# Shaping a minibinder against a cytoplasmic protein

The target is a cytoplasmic protein, or possibly one domain of it. Its binding site spans loops and neighbouring parts of helices and strands, mixing charged side chains, many of them acidic, with nonpolar ones.

Target sequence: MKKKIAIFTFNGELMCFAHALLNAIDLHEKGHEVKLIIEGSSTQLLPQLHNPDKPFSKQYQKCRDLDLLDGICKACANKMGTLEFAQEHDLPVIGNMSGHPAMEDYIADGYEIISM

The binder has 94 residues and meets this site with its third and fourth helices.

Starting binder: DPELRRILREIANAKSLEEADRVFEKFVRYILRKLAAGEEGVADRVLKAIREFMARAWRSYREMGVGEGEKTRLYRERKRRANEIVRDYREANQ

Backbone model:
């Protein structure tokens, strides 16, 4: 059964975040509609994920190439010091719910929410 | 691809939402033509083009001063529409 899944990542531990990348790719390859939204402390990971010499950068880039990355939390990236990095790289910095990506936008569009 | 590069310049230089919408429709016609040509690997190349277009569109919306809610709605709606075209192509060509 084909599903619509929005994965919101909050945890800034790289190993926790890596599981979100791996599952996003796997769900996509199994025919599901997948969106990845980088939130909370995980917004601190953006510079290292964009460095090809760092762990999991290839998986992150695959998610980008598959067009799964749908949002970066504006307020959280600002708090973690990566907002300018995200804007410089033209990432979709979303702040439509008091500076944060609104989960309700995905729920209203039929997505199941997974928080990691 | 010179046609894609022109479209990317147009969205980067758009000065109004009306202009950005016209450029998006040009981009939709572009990806439909590329998919119809059916070259091997075209779906992956179109997905990359969608990512490039949407990145520049996002920057343009920000530079225009579009409010957070409207900017997010426009970005997601257009990205969804473009991705649906690729999904439909893949389902039809299995």
């Amino acid at each position: 059964m084909k599903k619509k899944i929005a994965i919101f990542t909050f945890n800034g531990e790289l190993m926790c975040f890596a599981h979100a990348l791996l599952n996003a790719i796997d769900l996509h390859e199994k025919g599901h509609e997948v969106k990845l939204i980088i939130e909370g402390s995980s917004t601190q990971l953006l510079p290292q994920l964009h460095n090809p010499d760092k762990p999991f950068s290839k998986q992150y880039q695959k998610c980008r190439d598959l067009d799964l990355l749908d949002g970066i939390c504006k307020a959280c990236a600002n708090k973690m010091g990566t907002l300018e990095f995200a804007q410089e790289h033209d990432l979709p910095v979303i702040g439509n719910m008091s500076g944060h990506p609104a989960m309700e936008d995905y729920i209203a569009d039929g997505y199941e929410i997974i928080s990691m | 691809d010179p046609e894609l590069r022109r479209i990317l310049r147009e969205i980067a230089n758009a000065k109004s939402l009306e202009e950005a919408d016209r450029v998006f429709e040009k981009f939709v016609r572009y990806i439909l033509r590329k998919l119809a040509a059916g070259e091997e690997g075209v779906a992956d190349r179109v997905l990359k083009a969608i990512r490039e277009f949407m990145a520049r569109a996002w920057r343009s919306y920000r530079e225009m001063g579009v409010g957070e809610g409207e900017k997010t709605r426009l970005y997601r709606e257009r990205k969804r529409r473009a991705n649906e075209i690729v999904r439909d192509y893949r389902e039809a060509n299995q």

All structures and outcomes here come from computational prediction and assessment of the interface, with nothing measured. Each step changes the binder and is compared with the reference, the best design so far. Target residues are marked as such; all others are the binder's.

## Helix 4 and its surroundings

Step 1. What happens if we change alanine 55 to leucine in helix 3 and arginine 76 to methionine in helix 4?

Prediction: The variant underperforms badly in silico. Ala55 only grazes target Asp90, but Arg76 forms salt bridges with target Asp70 and Asp105 and a hydrogen bond with target Tyr106. Losing that positive charge is a plausible cause, though the variant cannot be placed reliably and the larger leucine may contribute.

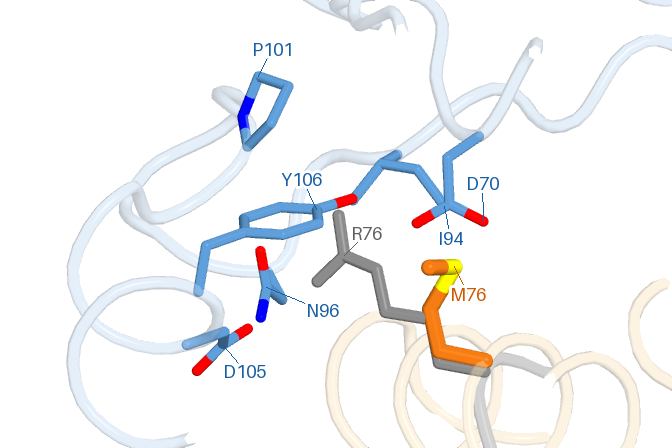
Arginine 76 to methionine, overlaid on the earlier pose, with the old side chain gray, the new one orange and target residues including Asp70, Asp105 and Tyr106 blue. These views use one predicted model apiece and draw its polar contacts as dashes; the text goes by what most predictions agree on, which may be fewer bonds.

Step 2. What about tyrosine 75 to aspartate with glutamate 91 to asparagine, both in helix 4?

Prediction: Predicted affinity falls sharply, and no dependable binding arrangement emerges. Tyr75 rests against target Pro92, while Glu91 hardly reaches target Lys2. Trading an aromatic ring for a charge beside nonpolar proline seems the likelier problem.

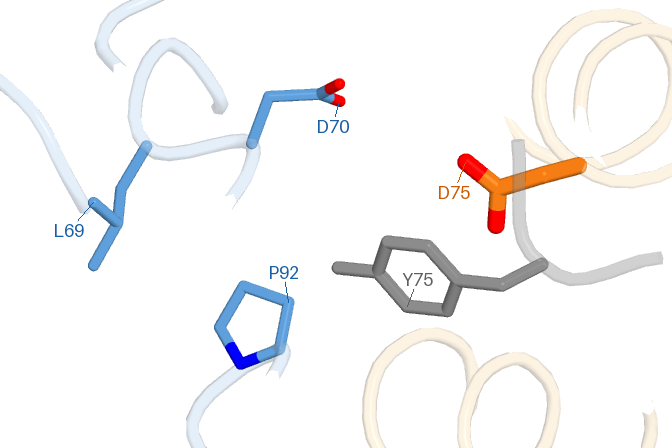
Tyrosine 75 to aspartate near target Leu69, Asp70 and Pro92.

Step 3. How does helix 4 respond to glutamate 68 to leucine and arginine 80 to serine?

Prediction: This is expected to be a much weaker binder. Glu68 pairs with target Lys74, and Arg80 with target Asp109. The new contacts are uncertain, but neither replacement can form a salt bridge.

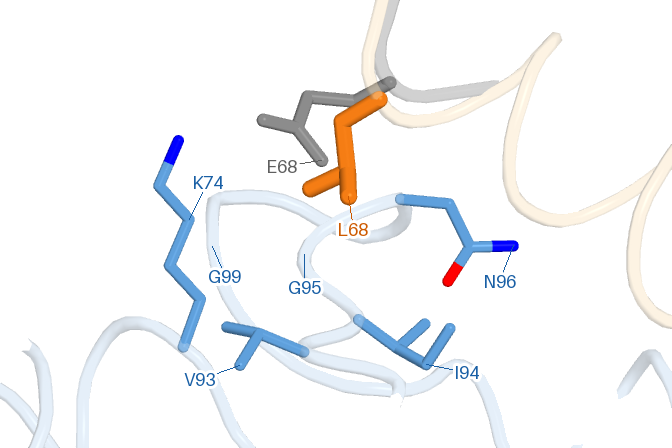
Glutamate 68 to leucine, overlaid on the earlier pose, near target Lys74 and Ile94.

## Around the target's Arg64 to Lys74 stretch

Step 4. What follows from changing arginine 51 to histidine in helix 3?

Prediction: Predicted affinity rises greatly, and this becomes the reference. Arg51 has a salt bridge to target Asp65 but lies close to the positive target Arg64. His51 hydrogen-bonds to that arginine's backbone and nestles against it and target Asp67. Nearby, Asp44 and Leu47 gain contact with target Leu66, and Lys48 gains a backbone hydrogen bond with target Asp65.

A smaller, mostly neutral side chain probably relieves repulsion and lets the helix settle. That apparently outweighs the losses, which include the bridge from Arg76 to target Asp70.

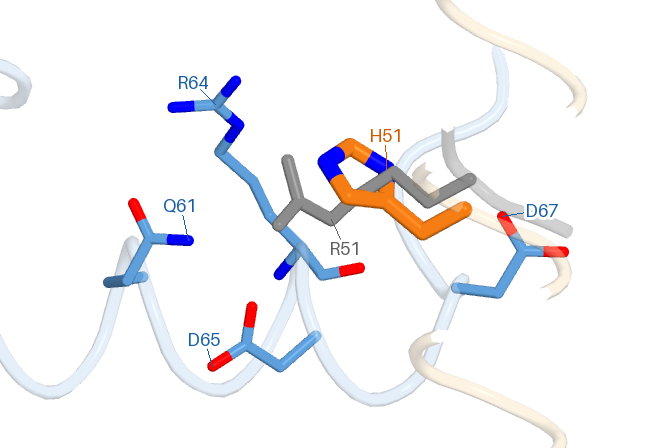
Arginine 51 to histidine near target Arg64, Asp65 and Asp67.

Step 5. With His51 in place, what do arginine 76 to lysine and asparagine 83 to tryptophan do in helix 4?

Prediction: The pair underperforms severely in silico, leaving the binder's placement uncertain. Arg76 engages target Asp105 and Tyr106, and Asn83 hydrogen-bonds to target Asp67. Lysine may lack arginine's reach, tryptophan may be too bulky, or both.

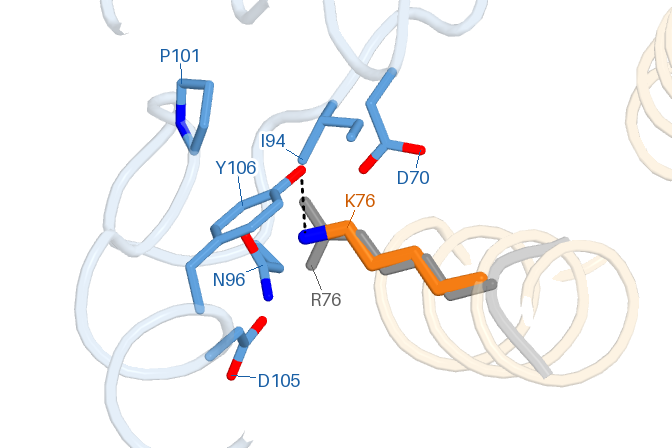
Arginine 76 to lysine near target Asp70, Asp105 and Tyr106.

Step 6. Suppose we shorten glutamate 68 to aspartate?

Prediction: Computed affinity stays about level, and the reference stands. The shorter acid still forms the salt bridge with target Lys74.

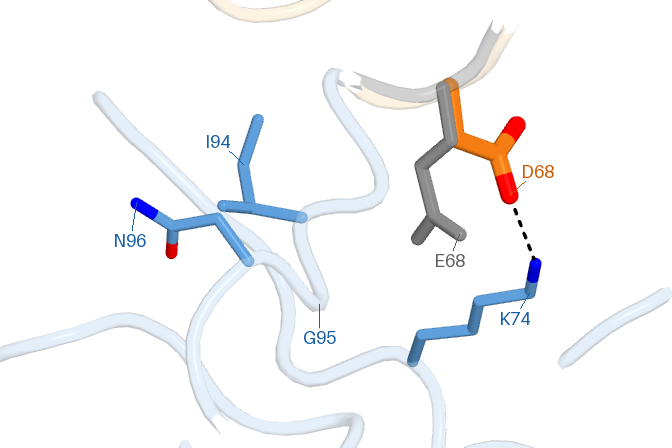
Glutamate 68 to aspartate near target Lys74 and Gly95.

Step 7. What comes of lysine 48 to arginine in helix 3 with lysine 79 to histidine in helix 4?

Prediction: A weaker binder is expected. Arg48 keeps the backbone bond to target Asp65 and adds a salt bridge there. His79, however, offers hydrogen bonds to target Asp67 and Asp70 where Lys79 makes salt bridges. Losing the charge between these acids probably costs more than Arg48 adds.

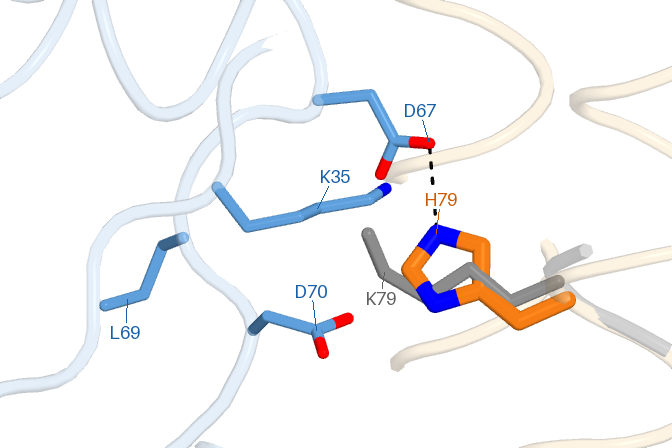
Lysine 79 to histidine near target Lys35, Asp67 and Asp70.

Step 8. How do glutamate 68 to lysine and arginine 80 to lysine fare?

Prediction: Predicted affinity falls steeply, with no trustworthy model of the complex. Lys68 would put a like charge beside target Lys74, the partner of Glu68. That seems more disruptive than Lys80, which stays positive but may reach target Asp109 less well.

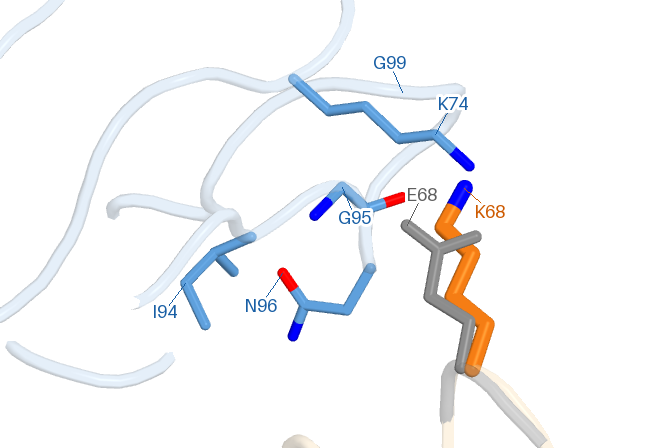
Glutamate 68 to lysine, overlaid on the earlier pose, near target Lys74 and Asn96.

Step 9. And lysine 48 to leucine with glutamate 68 to valine?

Prediction: The design underperforms heavily in silico, and its contacts are unresolved. Valine cannot pair with target Lys74 as Glu68 does. Leucine could keep the backbone bond of Lys48, but may be a poor neighbour for the acidic target Asp65.

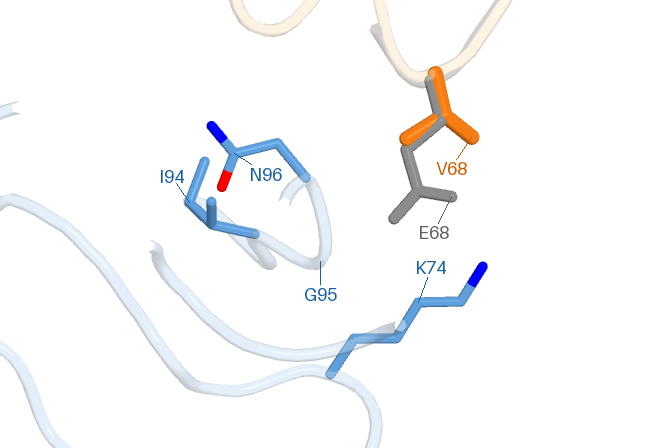
Glutamate 68 to valine, overlaid on the earlier pose, near target Lys74 and Ile94.

Step 10. What is the effect of leucine 47 to histidine in helix 3?

Prediction: Binding is expected to be far weaker. Leu47 lies against target Leu66, whereas His47 merely brushes target Asp65 and Asp67. Asp44 also loses target Leu66, and Lys48 loses target Asp65, suggesting that the nonpolar contact steadies this part of the helix.

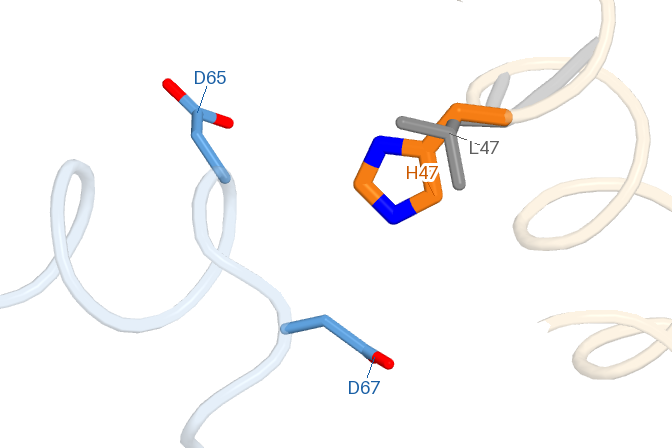
Leucine 47 to histidine near target Asp65 and Asp67, with the old binder overlaid on the new pose.

## The target's Asp67 and Ile94 loops

Step 11. What happens with threonine 72 to isoleucine and asparagine 83 to histidine in helix 4?

Prediction: The variant outperforms the reference in silico and replaces it, so both changes join His51. Thr72 touches target Ile94, while Ile72 also reaches target Asn96. His83 keeps the hydrogen bond to target Asp67 and adds packing against it. Both plausibly improve the fit, but their contributions cannot be separated.

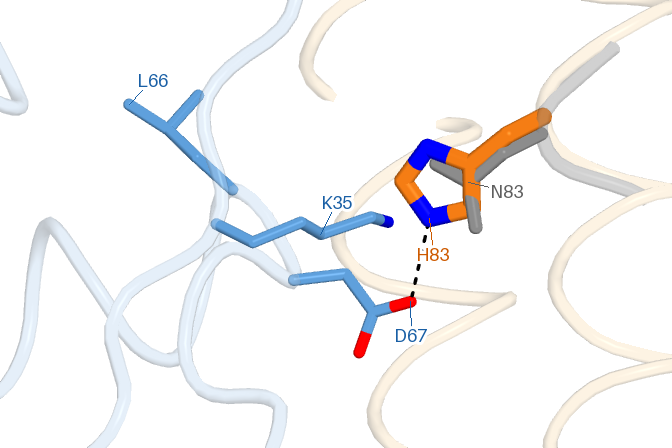
Asparagine 83 to histidine near target Lys35, Leu66 and Asp67.

Step 12. What if we now change histidine 51 to arginine and isoleucine 72 to valine?

Prediction: Predicted affinity falls. Arg51 regains its bridge to target Asp65 but again brings positive charge near target Arg64. Val72 keeps target Ile94 and loses target Asn96. Repulsion would agree with step 4, though reduced packing may also matter.

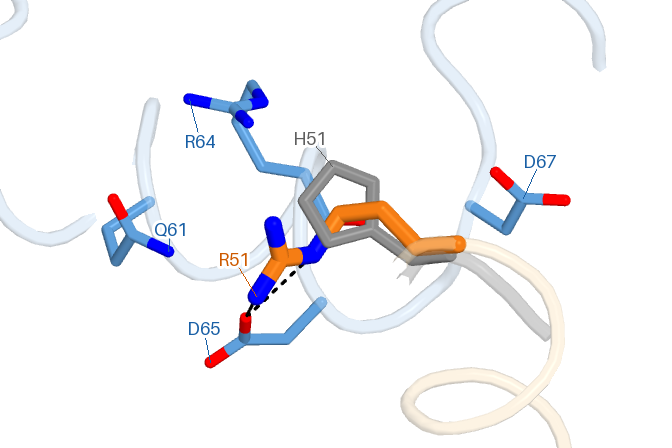
Histidine 51 to arginine near target Arg64, Asp65 and Asp67.

Step 13. How does helix 3 take isoleucine 50 to valine with histidine 51 to glycine?

Prediction: The design performs about equally in silico, and the reference is kept. Either residue at position 50 only skims target Asp67, and Gly51 gives up histidine's hydrogen bond and packing. The gain in step 4 may therefore owe more to removing arginine than to adding histidine.

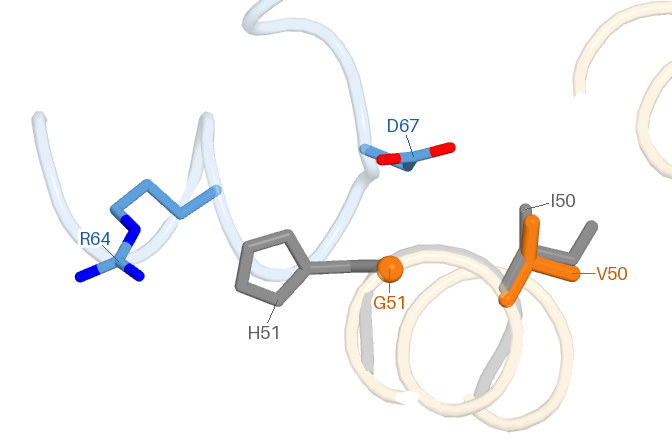
Histidine 51 to glycine and isoleucine 50 to valine near target Arg64 and Asp67.

Step 14. What about leucine 47 to glycine?

Prediction: Modelled affinity falls a long way. Glycine has no side chain to lay against target Leu66, and Asp44 again loses that residue. Farther off, Glu68 loses its bridge to target Lys74. As with histidine here, removing the nonpolar contact appears to unsettle other interactions.

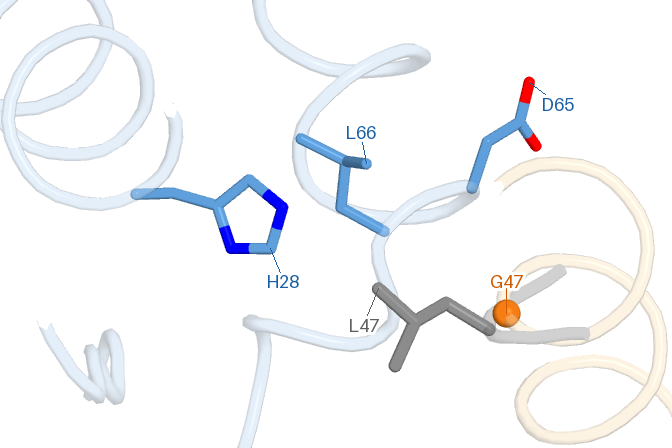
Leucine 47 to glycine near target Asp65 and Leu66.

Step 15. Where do tryptophan 58 to leucine in helix 3 and lysine 79 to glutamine lead?

Prediction: A much weaker binder is expected, with no clear docking position. Trp58 spreads across target Asp90, Pro92, Val93 and Ile94 and hydrogen-bonds to the backbone of target Leu91. Leucine's side chain is smaller and cannot donate that bond, while glutamine lacks the charge that Lys79 offers target Asp67 and Asp70. Either loss could be responsible.

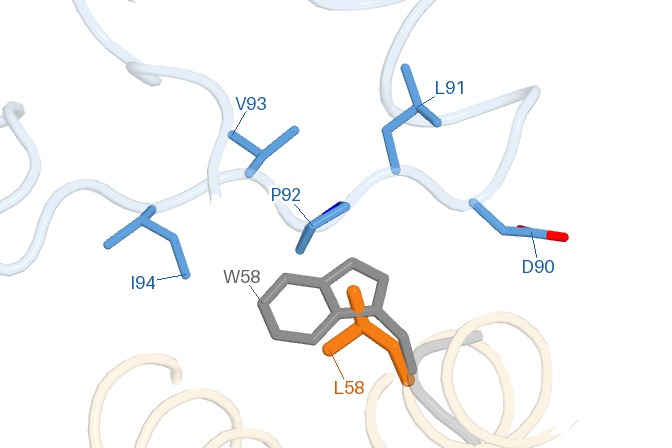
Tryptophan 58 to leucine, overlaid on the earlier pose, beside target Asp90 through Ile94.

## Polar contacts along both helices

Step 16. What results from arginine 62 to glutamate in helix 3 and arginine 90 to lysine in helix 4?

Prediction: This variant underperforms by a wide margin in silico. Arg62 pairs with target Asp90, and Arg90 hydrogen-bonds to the backbone of target His28. Neither replacement holds a consistent contact. The target's aspartate may repel Glu62, and Lys90 may be too short.

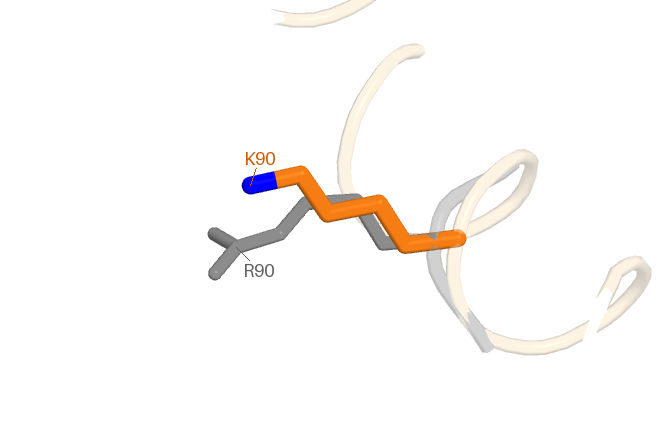
Arginine 90 to lysine, with the old binder overlaid on the new pose and no target residue close enough to draw.

Step 17. How does glutamate 68 to aspartate behave in the current reference?

Prediction: Computed affinity is again essentially unchanged, and Glu68 stays. Aspartate loses a hydrogen bond to the backbone of target Gly95 but keeps the bridge to target Lys74, suggesting that charge matters more than length.

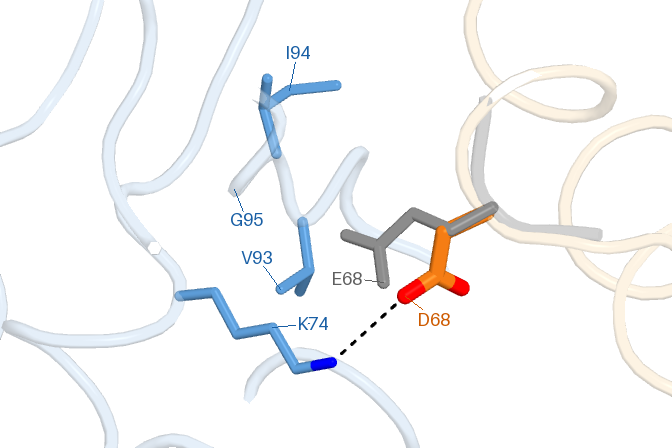
Glutamate 68 to aspartate near target Lys74, Ile94 and Gly95.

Step 18. What do isoleucine 50 to arginine and lysine 79 to arginine bring?

Prediction: Predicted affinity falls drastically, and the bound geometry is uncertain. Ile50 scarcely meets target Asp67, while Lys79 bridges target Asp67 and Asp70 and bonds to the backbone of target Leu69. The arginines might crowd this loop, but the contacts do not establish a cause.

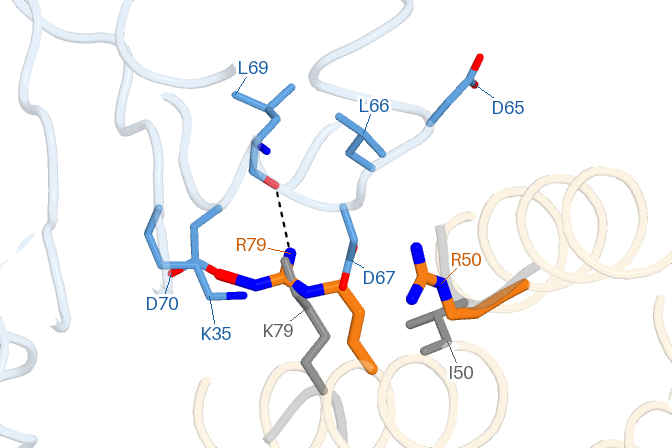
Lysine 79 to arginine and isoleucine 50 to arginine near target Lys35, Asp67 and Asp70.

Step 19. What does histidine 51 to glycine do alone?

Prediction: It roughly matches the reference in silico and is not carried forward. The contacts with target Arg64 disappear, leaving a faint touch on target Asp67. As in step 13, histidine's own contacts seem dispensable.

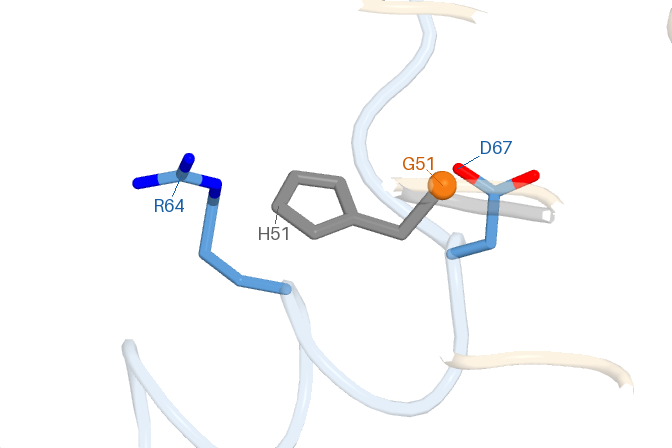
Histidine 51 to glycine near target Arg64 and Asp67.

## The whole interface

The best design carries arginine 51 to histidine, threonine 72 to isoleucine and asparagine 83 to histidine. Its interface is confidently modelled, and it is expected to be a much stronger binder than the starting design.

Final binder: DPELRRILREIANAKSLEEADRVFEKFVRYILRKLAAGEEGVADRVLKAIHEFMARAWRSYREMGVGEGEKIRLYRERKRRAHEIVRDYREANQ

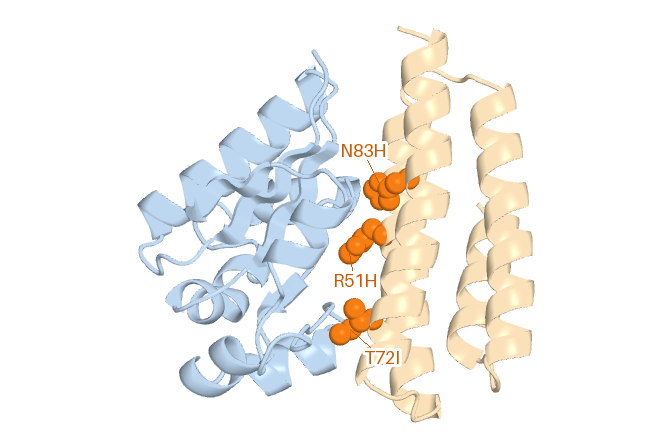
The final complex, with the target pale blue, the binder pale orange and side chains that differ from the start as orange spheres.

What does this target want from a binder? On helix 3, the predictions favor a nonpolar side chain such as Leu47 against target Leu66, and histidine or glycine over arginine at position 51, beside target Arg64. On helix 4, they accept either acid at position 68, facing target Lys74. Single changes support each of these lessons.

The rest is inferred from paired changes and is less certain. The predictions favor aromatic Trp58 and Tyr75 around target Pro92, nonpolar Ile72 against target Ile94, and hydrogen-bonding His83 at target Asp67. They also favor keeping Arg62, Arg76, Lys79 and Arg80 opposite the target's aspartates, and Arg90 by the backbone of target His28.

The changes to avoid, on these predictions, are those that strip away nonpolar packing or that neutralize or reverse the charges in those salt bridges. Even swaps between lysine and arginine deserve caution, since every pair of changes containing one underperforms in silico.